Substitutions in a minibinder against a Thalassotalea DUF3887 protein

The target was a DUF3887 domain-containing protein from Thalassotalea.

Target sequence: MLKRIFVLLPLILSSPFTFAEENEVSGSVVDIPLTNDAKVFSRYDDDFPAILTFFSQLSEAEIKSFYDEQLGAPVSSETVYGRLELKYSQDNKSFRVIIDSLQENHREVDVLVSE

Starting binder, 94 residues: SKFVPSFSNEEDVLKEAQKLVKEIQEGKLTDPKEIQERINYIVDMLDNFVDTQGHDNLTRSFKFQAKKVLNPLLEIAKKHGVSKTKVILAVVKL

Here is the predicted structure of the unmutated complex.
Amino acid sequence: MLKRIFVLLPLILSSPFTFAEENEVSGSVVDIPLTNDAKVFSRYDDDFPAILTFFSQLSEAEIKSFYDEQLGAPVSSETVYGRLELKYSQDNKSFRVIIDSLQENHREVDVLVSE
Amino acid sequence: SKFVPSFSNEEDVLKEAQKLVKEIQEGKLTDPKEIQERINYIVDMLDNFVDTQGHDNLTRSFKFQAKKVLNPLLEIAKKHGVSKTKVILAVVKL
Repeated sequence: MLKRIFVLLPLILSSPFTFAEENEVSGSVVDIPLTNDAKVFSRYDDDFPAILTFFSQLSEAEIKSFYDEQLGAPVSSETVYGRLELKYSQDNKSFRVIIDSLQENHREVDVLVSE
Repeated sequence: SKFVPSFSNEEDVLKEAQKLVKEIQEGKLTDPKEIQERINYIVDMLDNFVDTQGHDNLTRSFKFQAKKVLNPLLEIAKKHGVSKTKVILAVVKL
């Protein structure tokens, strides 16, 4: 039996701090919408609170419009530390979408979901 | 809290995270309560550094490096069944 060959070492043992994890995904507790161009950096959504981080080349306004369409009008919209923070409520869950315009052509987006 | 890390720098946060990973890999740290305390300590060090610098003074390089330190902590929390909440709040603060 090839048990040792297919034992995926925990990311902790390999210590690759540079990349998002290669972890076992045990099903998500929430479906977090992603833009079509999203490049997922980090995903920890197997229990609440859930978080997903991705990069996008869309503008801040385009990303906001995407989440407004997916989640409805935000409960709040404000700039905090130079980042646009959007709060939505859907299905008794709180979504916090944080859009950081790091460079002229890239946004980093964090989505935090809480019950 | 009995211990509040003040005057930490980004190198200290990285060293403490690397030490935690090594101790888990070597089997020297297996108690979930101790693992939770170590994660919380690292996050507190990072939070104190951010608060001392002021968010407006953080470089993009620092923010990127800090998130790379926090991601292994999320993985550790998942693997050992401890809370990832404090780590997540630190991620979204950056």

All structures and outcomes here were computed, not measured, and may not reflect real binding.

The first candidate carried H55F, in a binder loop where His55 rested against the target's Tyr81. In terms of predicted binding, it was a large step backward from the baseline, the starting design. Phe55 still touched Tyr81, but the binder shifted on the target, suggesting that an aromatic ring alone could not replace histidine.

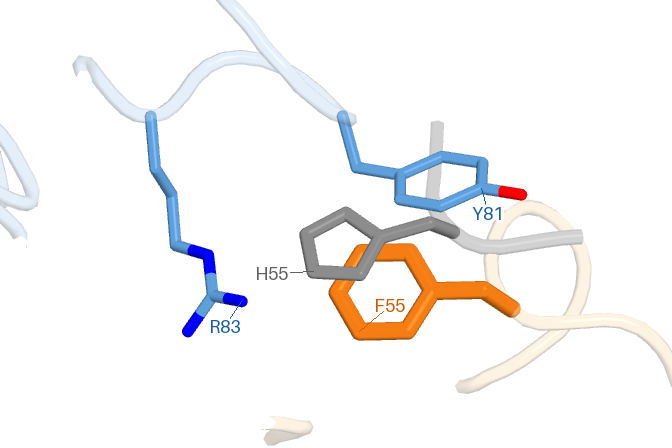
H55F near target Tyr81 and Arg83, with the old side chain gray, the new one orange and target residues blue. The close-ups each come from a single predicted structure, whose polar contacts are dashed; only those that persist from model to model count as bonds in the text.

K84T replaced a lysine in the binder's fourth helix that touched target Tyr44, formed a salt bridge with Asp47 and hydrogen-bonded to the backbone of Asp47 and Pro49. The predicted verdict was a severely impaired binder. The model could not place it reliably, probably because short, neutral threonine could not anchor that target loop.

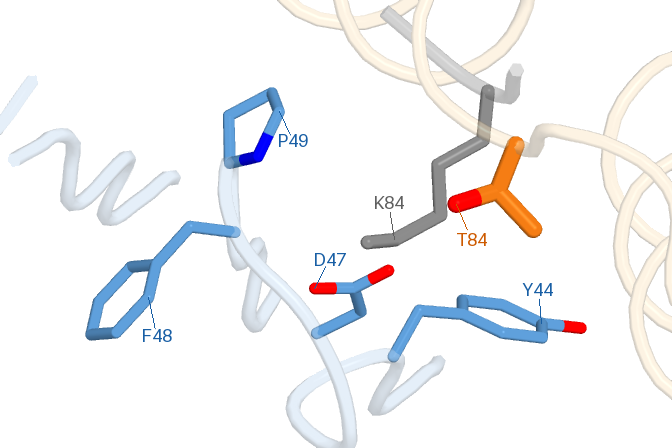
K84T with target Tyr44, Asp47, Phe48 and Pro49.

K63R changed a third-helix lysine that had no consistent contact with the target. This candidate was predicted to be a much stronger hit than the baseline. Arg63 formed a salt bridge with target Asp100, and its longer reach and broad guanidinium group apparently outweighed the like charge of the target's nearby Arg83. K63R was carried forward.

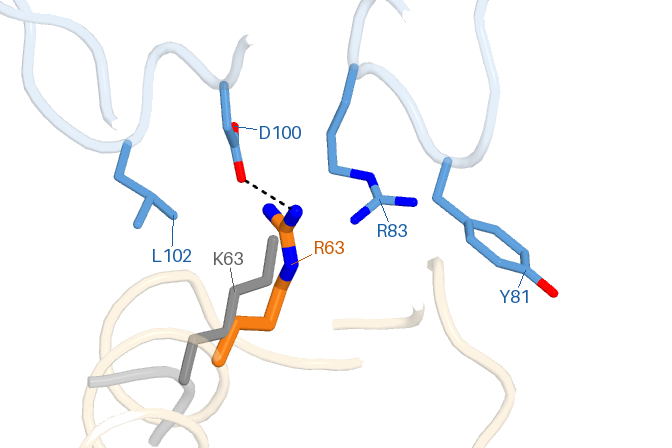
K63R with target Tyr81, Arg83, Asp100 and Leu102.

L74F enlarged a third-helix leucine that lay against target Tyr44. Per the model, it greatly impaired recognition of the target. Phe74 touched both Tyr44 and Ile51, and binder Phe64 reached target Phe41, but the binder lost its Glu75 hydrogen bond and Lys84 contact to Tyr44, along with Thr85's contact to Pro49. The ring may have crowded its neighbors out of place.

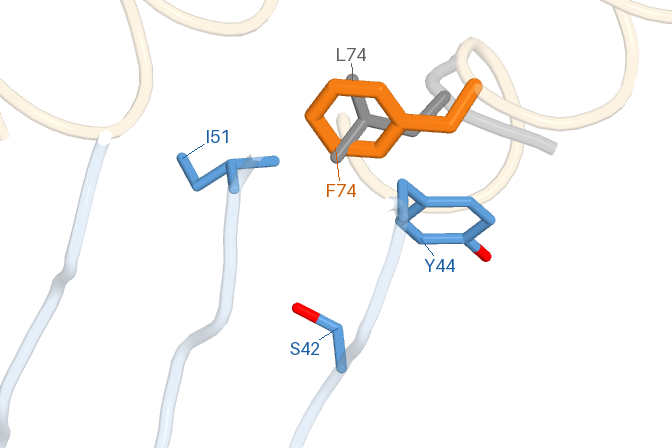
L74F with target Ser42, Tyr44 and Ile51.

K84M returned to the binder lysine that held target Tyr44, Asp47 and Pro49. Relative to the baseline, it was predicted to strongly disfavor complex formation. As with threonine, no dependable binding arrangement emerged. Methionine retains much of lysine's length, so the charged, hydrogen-bonding tip was probably what mattered.

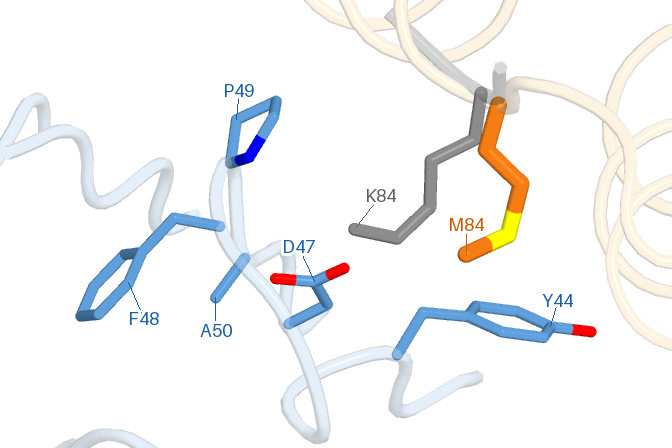
K84M with target Tyr44, Asp47, Phe48, Pro49 and Ala50.

L74A shortened the binder leucine beside target Tyr44. For modelled binding, this was a major setback from the baseline. Ala74 still touched Tyr44, and binder Asn71 traded its hydrogen bond to Ser42 for a backbone one with Tyr44. Glu75 lost its bond to Tyr44, and Ile88 left target Pro49. Since larger and smaller residues both disturbed this patch, leucine's size probably kept the neighbors aligned.

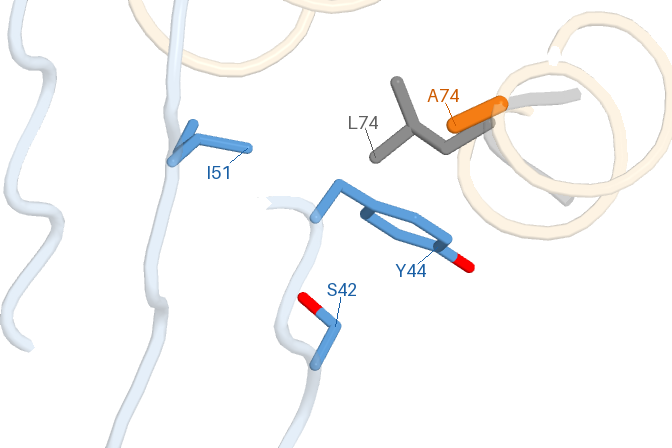
L74A with target Ser42, Tyr44 and Ile51.

V92K altered a fourth-helix valine that nestled against target Ile98 and Leu112 and made a backbone hydrogen bond to Arg83. The computed verdict was a badly impaired binder. Lys92 kept that bond but gave up both hydrophobic contacts and lay beside the target's Arg96, a likely source of repulsion. The binder's Asn71 also lost target Ser42, and Thr85 lost Pro49.

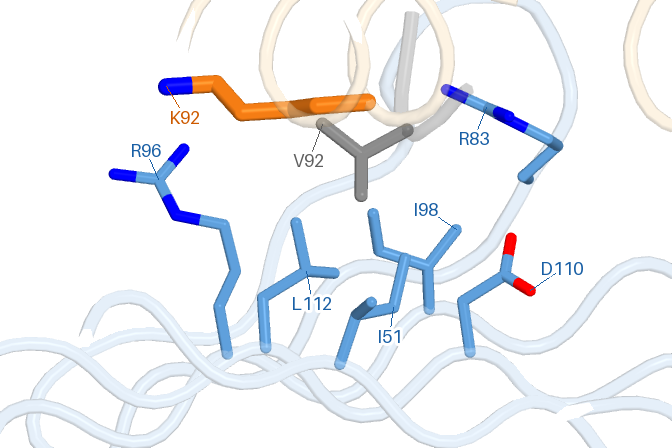
V92K with target Ile51, Arg83, Arg96, Ile98, Asp110 and Leu112.

V92Q put a neutral amide in place of the same valine on target Ile98 and Leu112. The candidate was a far weaker predicted hit than the baseline. Gln92 retained Arg83 and Leu112 and added hydrogen bonds to target Arg96 and the Asp110 backbone, while binder Arg60 and Lys84 gained polar contacts. However, the Ile98 contact and the Asn71 bond to Ser42 disappeared. Extra hydrogen bonds seemingly could not replace valine's compact hydrophobic fit.

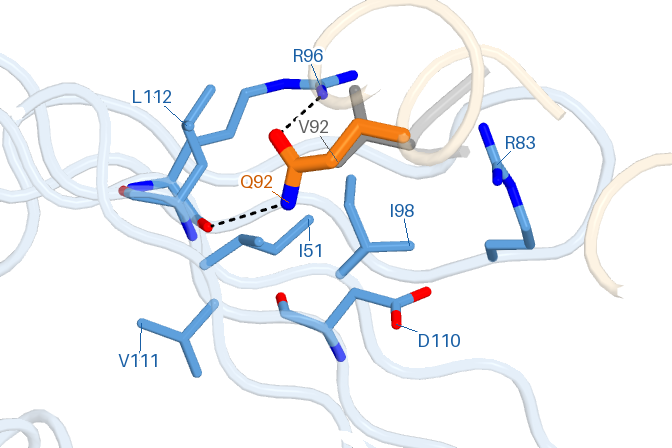
V92Q with target Ile51, Arg83, Arg96, Ile98, Asp110, Val111 and Leu112.

I88A trimmed a fourth-helix isoleucine that touched target Pro49, Ile51 and Leu112. According to the model, it enhanced recognition over the baseline. Ala88 touched only Ile51, which binder Leu74 now reached as well. Removing bulk may have let the helices settle more comfortably against the target's strands. I88A joined K63R in the baseline.

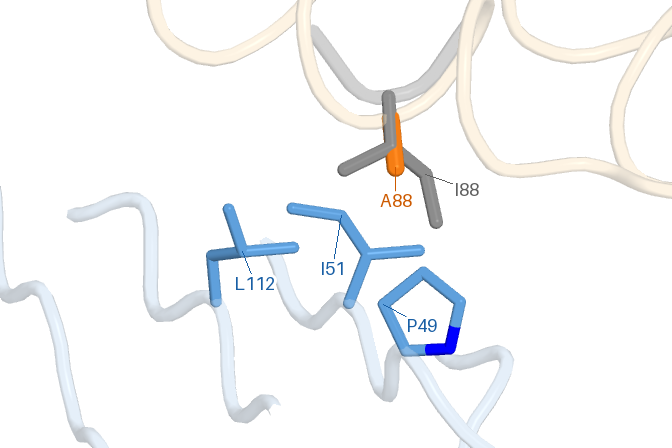
I88A with target Pro49, Ile51 and Leu112.

V91T added a hydroxyl where the binder's valine only grazed target Ile51, Thr53 and Asp110. Relative to the baseline, predicted complex formation was essentially unaffected. Thr91 rested on Ile51, and its similar shape probably made the exchange easy at so light a contact. Valine was retained.

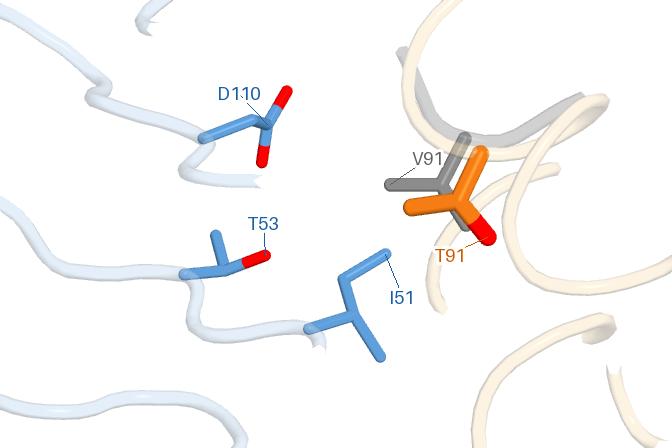
V91T with target Ile51, Thr53 and Asp110.

H55V put a small branched residue in place of the binder histidine on target Tyr81. In predicted binding, it was a step down from the baseline. Val55 kept that contact, and binder Lys93 and Leu94 gained backbone bonds to target Arg83. But binder Lys67 moved near Arg83's like charge and stopped lying against Glu108, while Lys78 left Asp46. Histidine may have helped position the binder beyond its own contact.

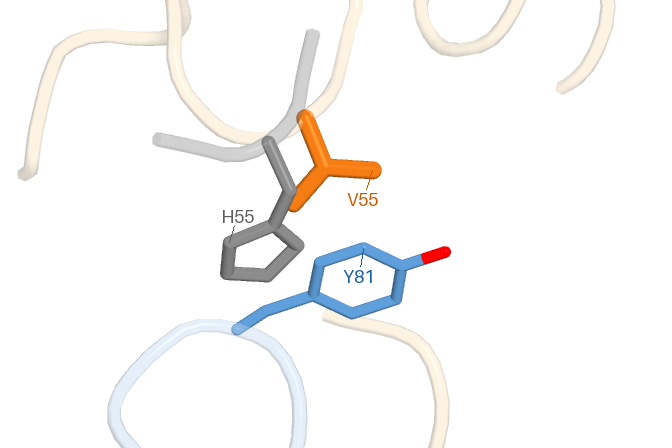
H55V with target Tyr81.

K93H replaced a lysine near the binder's C-terminus that just brushed target Tyr81 and Arg83. The predicted verdict was a binder equivalent to the baseline. His93 settled against Tyr81, but this peripheral contact apparently added little, and lysine stayed.

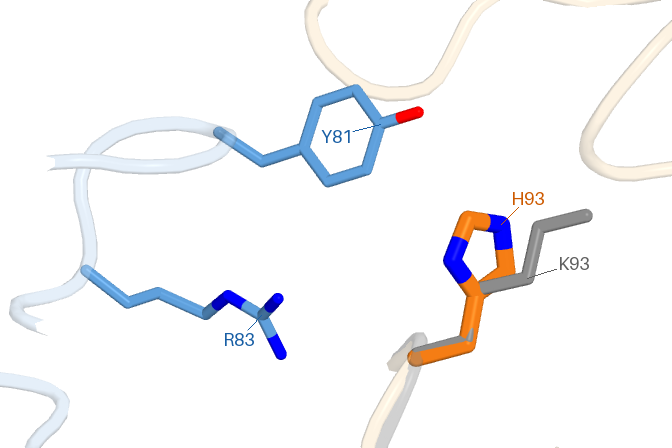
K93H with target Tyr81 and Arg83.

E75W replaced a third-helix glutamate that lay against target Tyr44 and hydrogen-bonded to it. This candidate was a weaker predicted hit than the baseline. Trp75 touched Tyr44 and reached Phe17 and Phe19 in the target's hydrophobic N-terminal stretch, but the hydrogen bond was gone. The added aromatic contact apparently did not repay that loss.

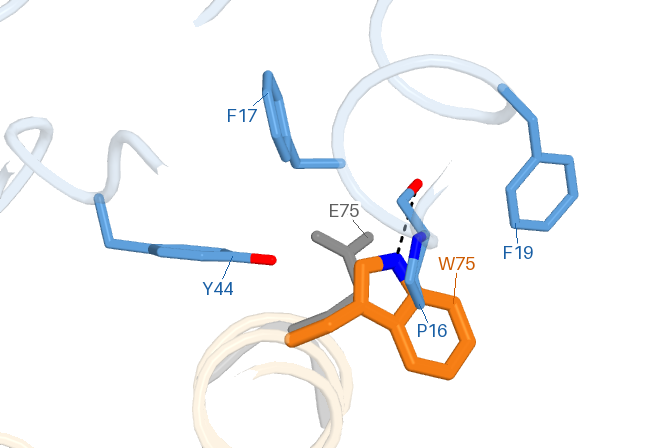
E75W with target Pro16, Phe17, Phe19 and Tyr44, the old binder overlaid on the new pose.

K93Y placed a large aromatic residue where the binder's lysine skimmed target Tyr81 and Arg83. Per the model, it sharply impaired recognition. Tyr93 touched target Val80, Glu85 and Ile98 and hydrogen-bonded to Arg83, Glu85 and Arg96, and the binder shifted. Despite some new contacts, its third helix lost Lys67's close fit on Glu108 and the hydrogen bonds to Ser42 and Tyr44. Unlike the smaller histidine, tyrosine may have been accommodated at the expense of the main interface.

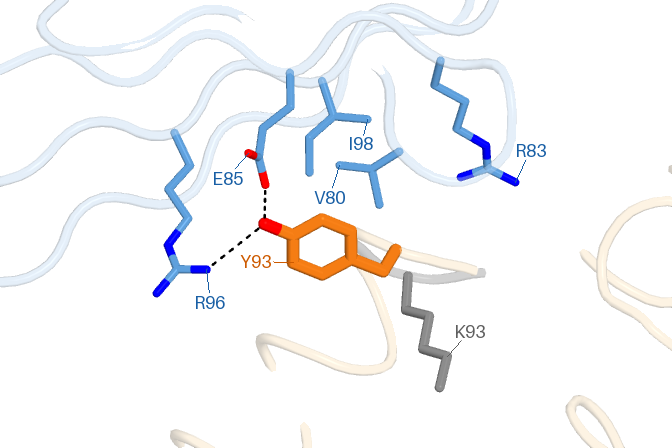
K93Y with target Val80, Arg83, Glu85, Arg96 and Ile98, the old binder overlaid on the new pose.

H55D introduced a negative charge at the binder histidine beside target Tyr81. Compared with the baseline, it was predicted to heavily disfavor complex formation. Asp55 still touched Tyr81, but the pose moved. Binder Lys67 and Lys78 changed much as they had with H55V, and Arg60 lost its bond to the target's Leu102 backbone. All three replacements kept the Tyr81 contact, so that contact did not explain the preference for histidine.

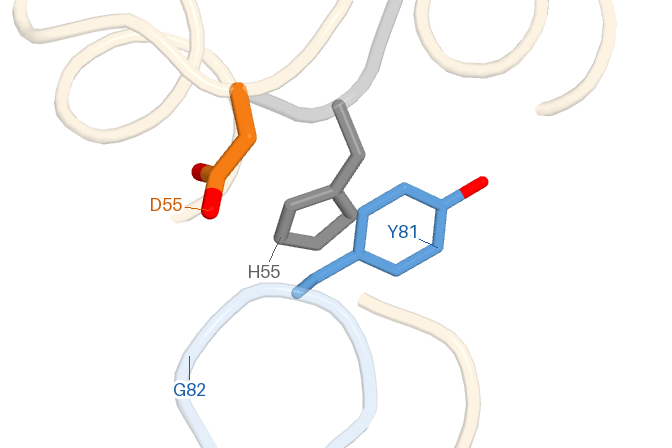
H55D with target Tyr81 and Gly82, the old binder overlaid on the new pose.

V92W greatly enlarged the binder valine seated on target Ile98 and Leu112. In terms of computed binding, it fell far behind the baseline. Trp92 spread across target Glu85, Arg96, Ile98 and Asp110 through Leu112, but the backbone bond to Arg83 vanished. The third helix gained some contacts while losing others with Leu102, Glu108 and Ser42. Every longer residue tried here cost Asn71 its Ser42 bond, suggesting that extra length unseated the binder.

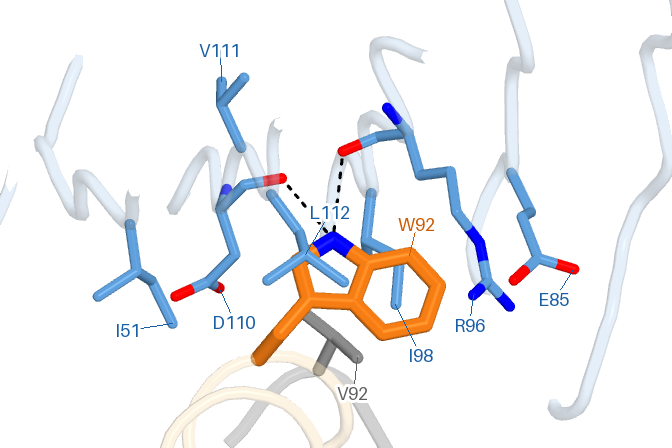
V92W with target Ile51, Glu85, Arg96, Ile98, Asp110, Val111 and Leu112.

R63M removed the charge from the binder arginine that paired with target Asp100 near Arg83. The model's verdict was an impaired binder relative to the baseline. Met63 found no lasting partner, although binder Lys93 gained a backbone bond to Arg83. With lysine also failing to engage, the benefit of arginine probably lay in its salt bridge.

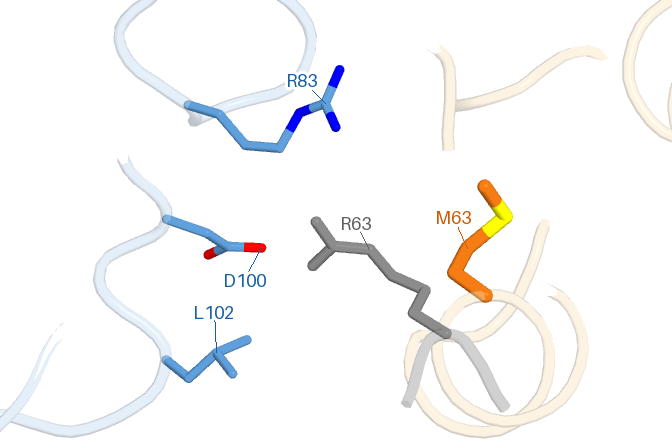
R63M with target Arg83, Asp100 and Leu102.

T85V removed the hydroxyl from a fourth-helix threonine that touched target Pro49. The candidate was predicted to be a hit comparable to the baseline. Val85 made the same contact, suggesting that the hydroxyl contributed little. Threonine was retained.

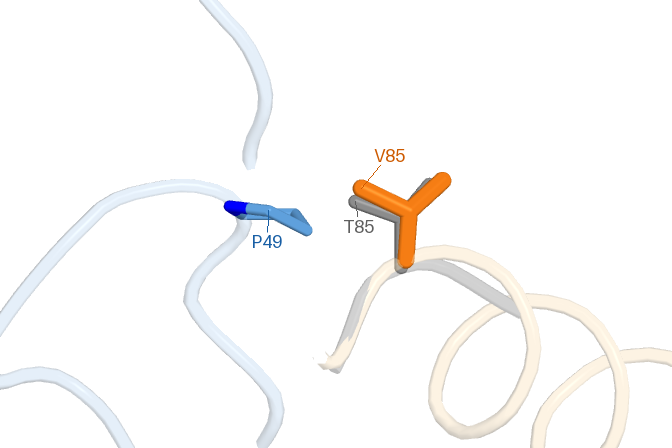
T85V with target Pro49.

The best design combined K63R and I88A. It was predicted to bind far better than the starting design, with a confidently modelled interface.

Final binder: SKFVPSFSNEEDVLKEAQKLVKEIQEGKLTDPKEIQERINYIVDMLDNFVDTQGHDNLTRSFRFQAKKVLNPLLEIAKKHGVSKTKVALAVVKL

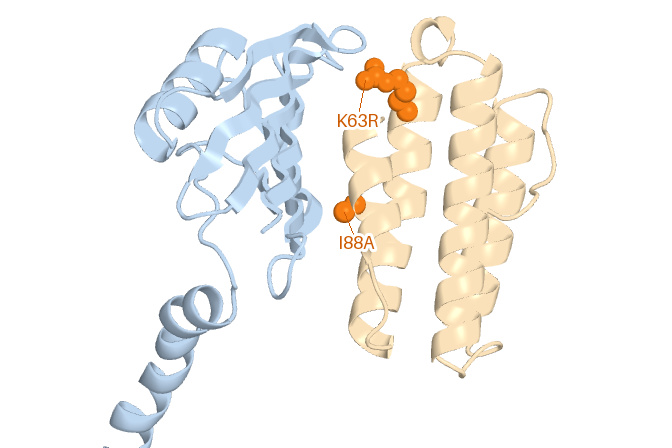
The final complex, with the target pale blue, the binder pale orange and side chains that differ from the start as orange spheres.

The predictions favored positive side chains aimed at the target's acidic residues. Binder position 84 needed lysine's charged tip at the Asp47 loop, and position 63 did best with arginine at Asp100. Lys67 paired with target Glu108 and Asp110, and Arg60 bonded to the backbone of Ser101 and Leu102, though neither binder residue was varied.

Against the target's strands, the predictions favored closely sized hydrophobic residues: leucine at 74 for Tyr44 and Ile51, alanine over isoleucine at 88 for Ile51, and valine at 92 for Ile98 and Leu112. They also preferred histidine at 55 beside target Tyr81 and a hydrogen-bonding glutamate at 75 beside Tyr44. Positions 85 and 91 accepted either threonine or valine, and 93 accepted histidine.

The changes to avoid, by these predictions, were neutralizing binder position 63 or 84, resizing 74, lengthening 92 and placing large aromatics at 75 or 93. Added local contacts repeatedly accompanied poorer predicted binding when the established hydrogen bonds to target Ser42 or Tyr44 were lost.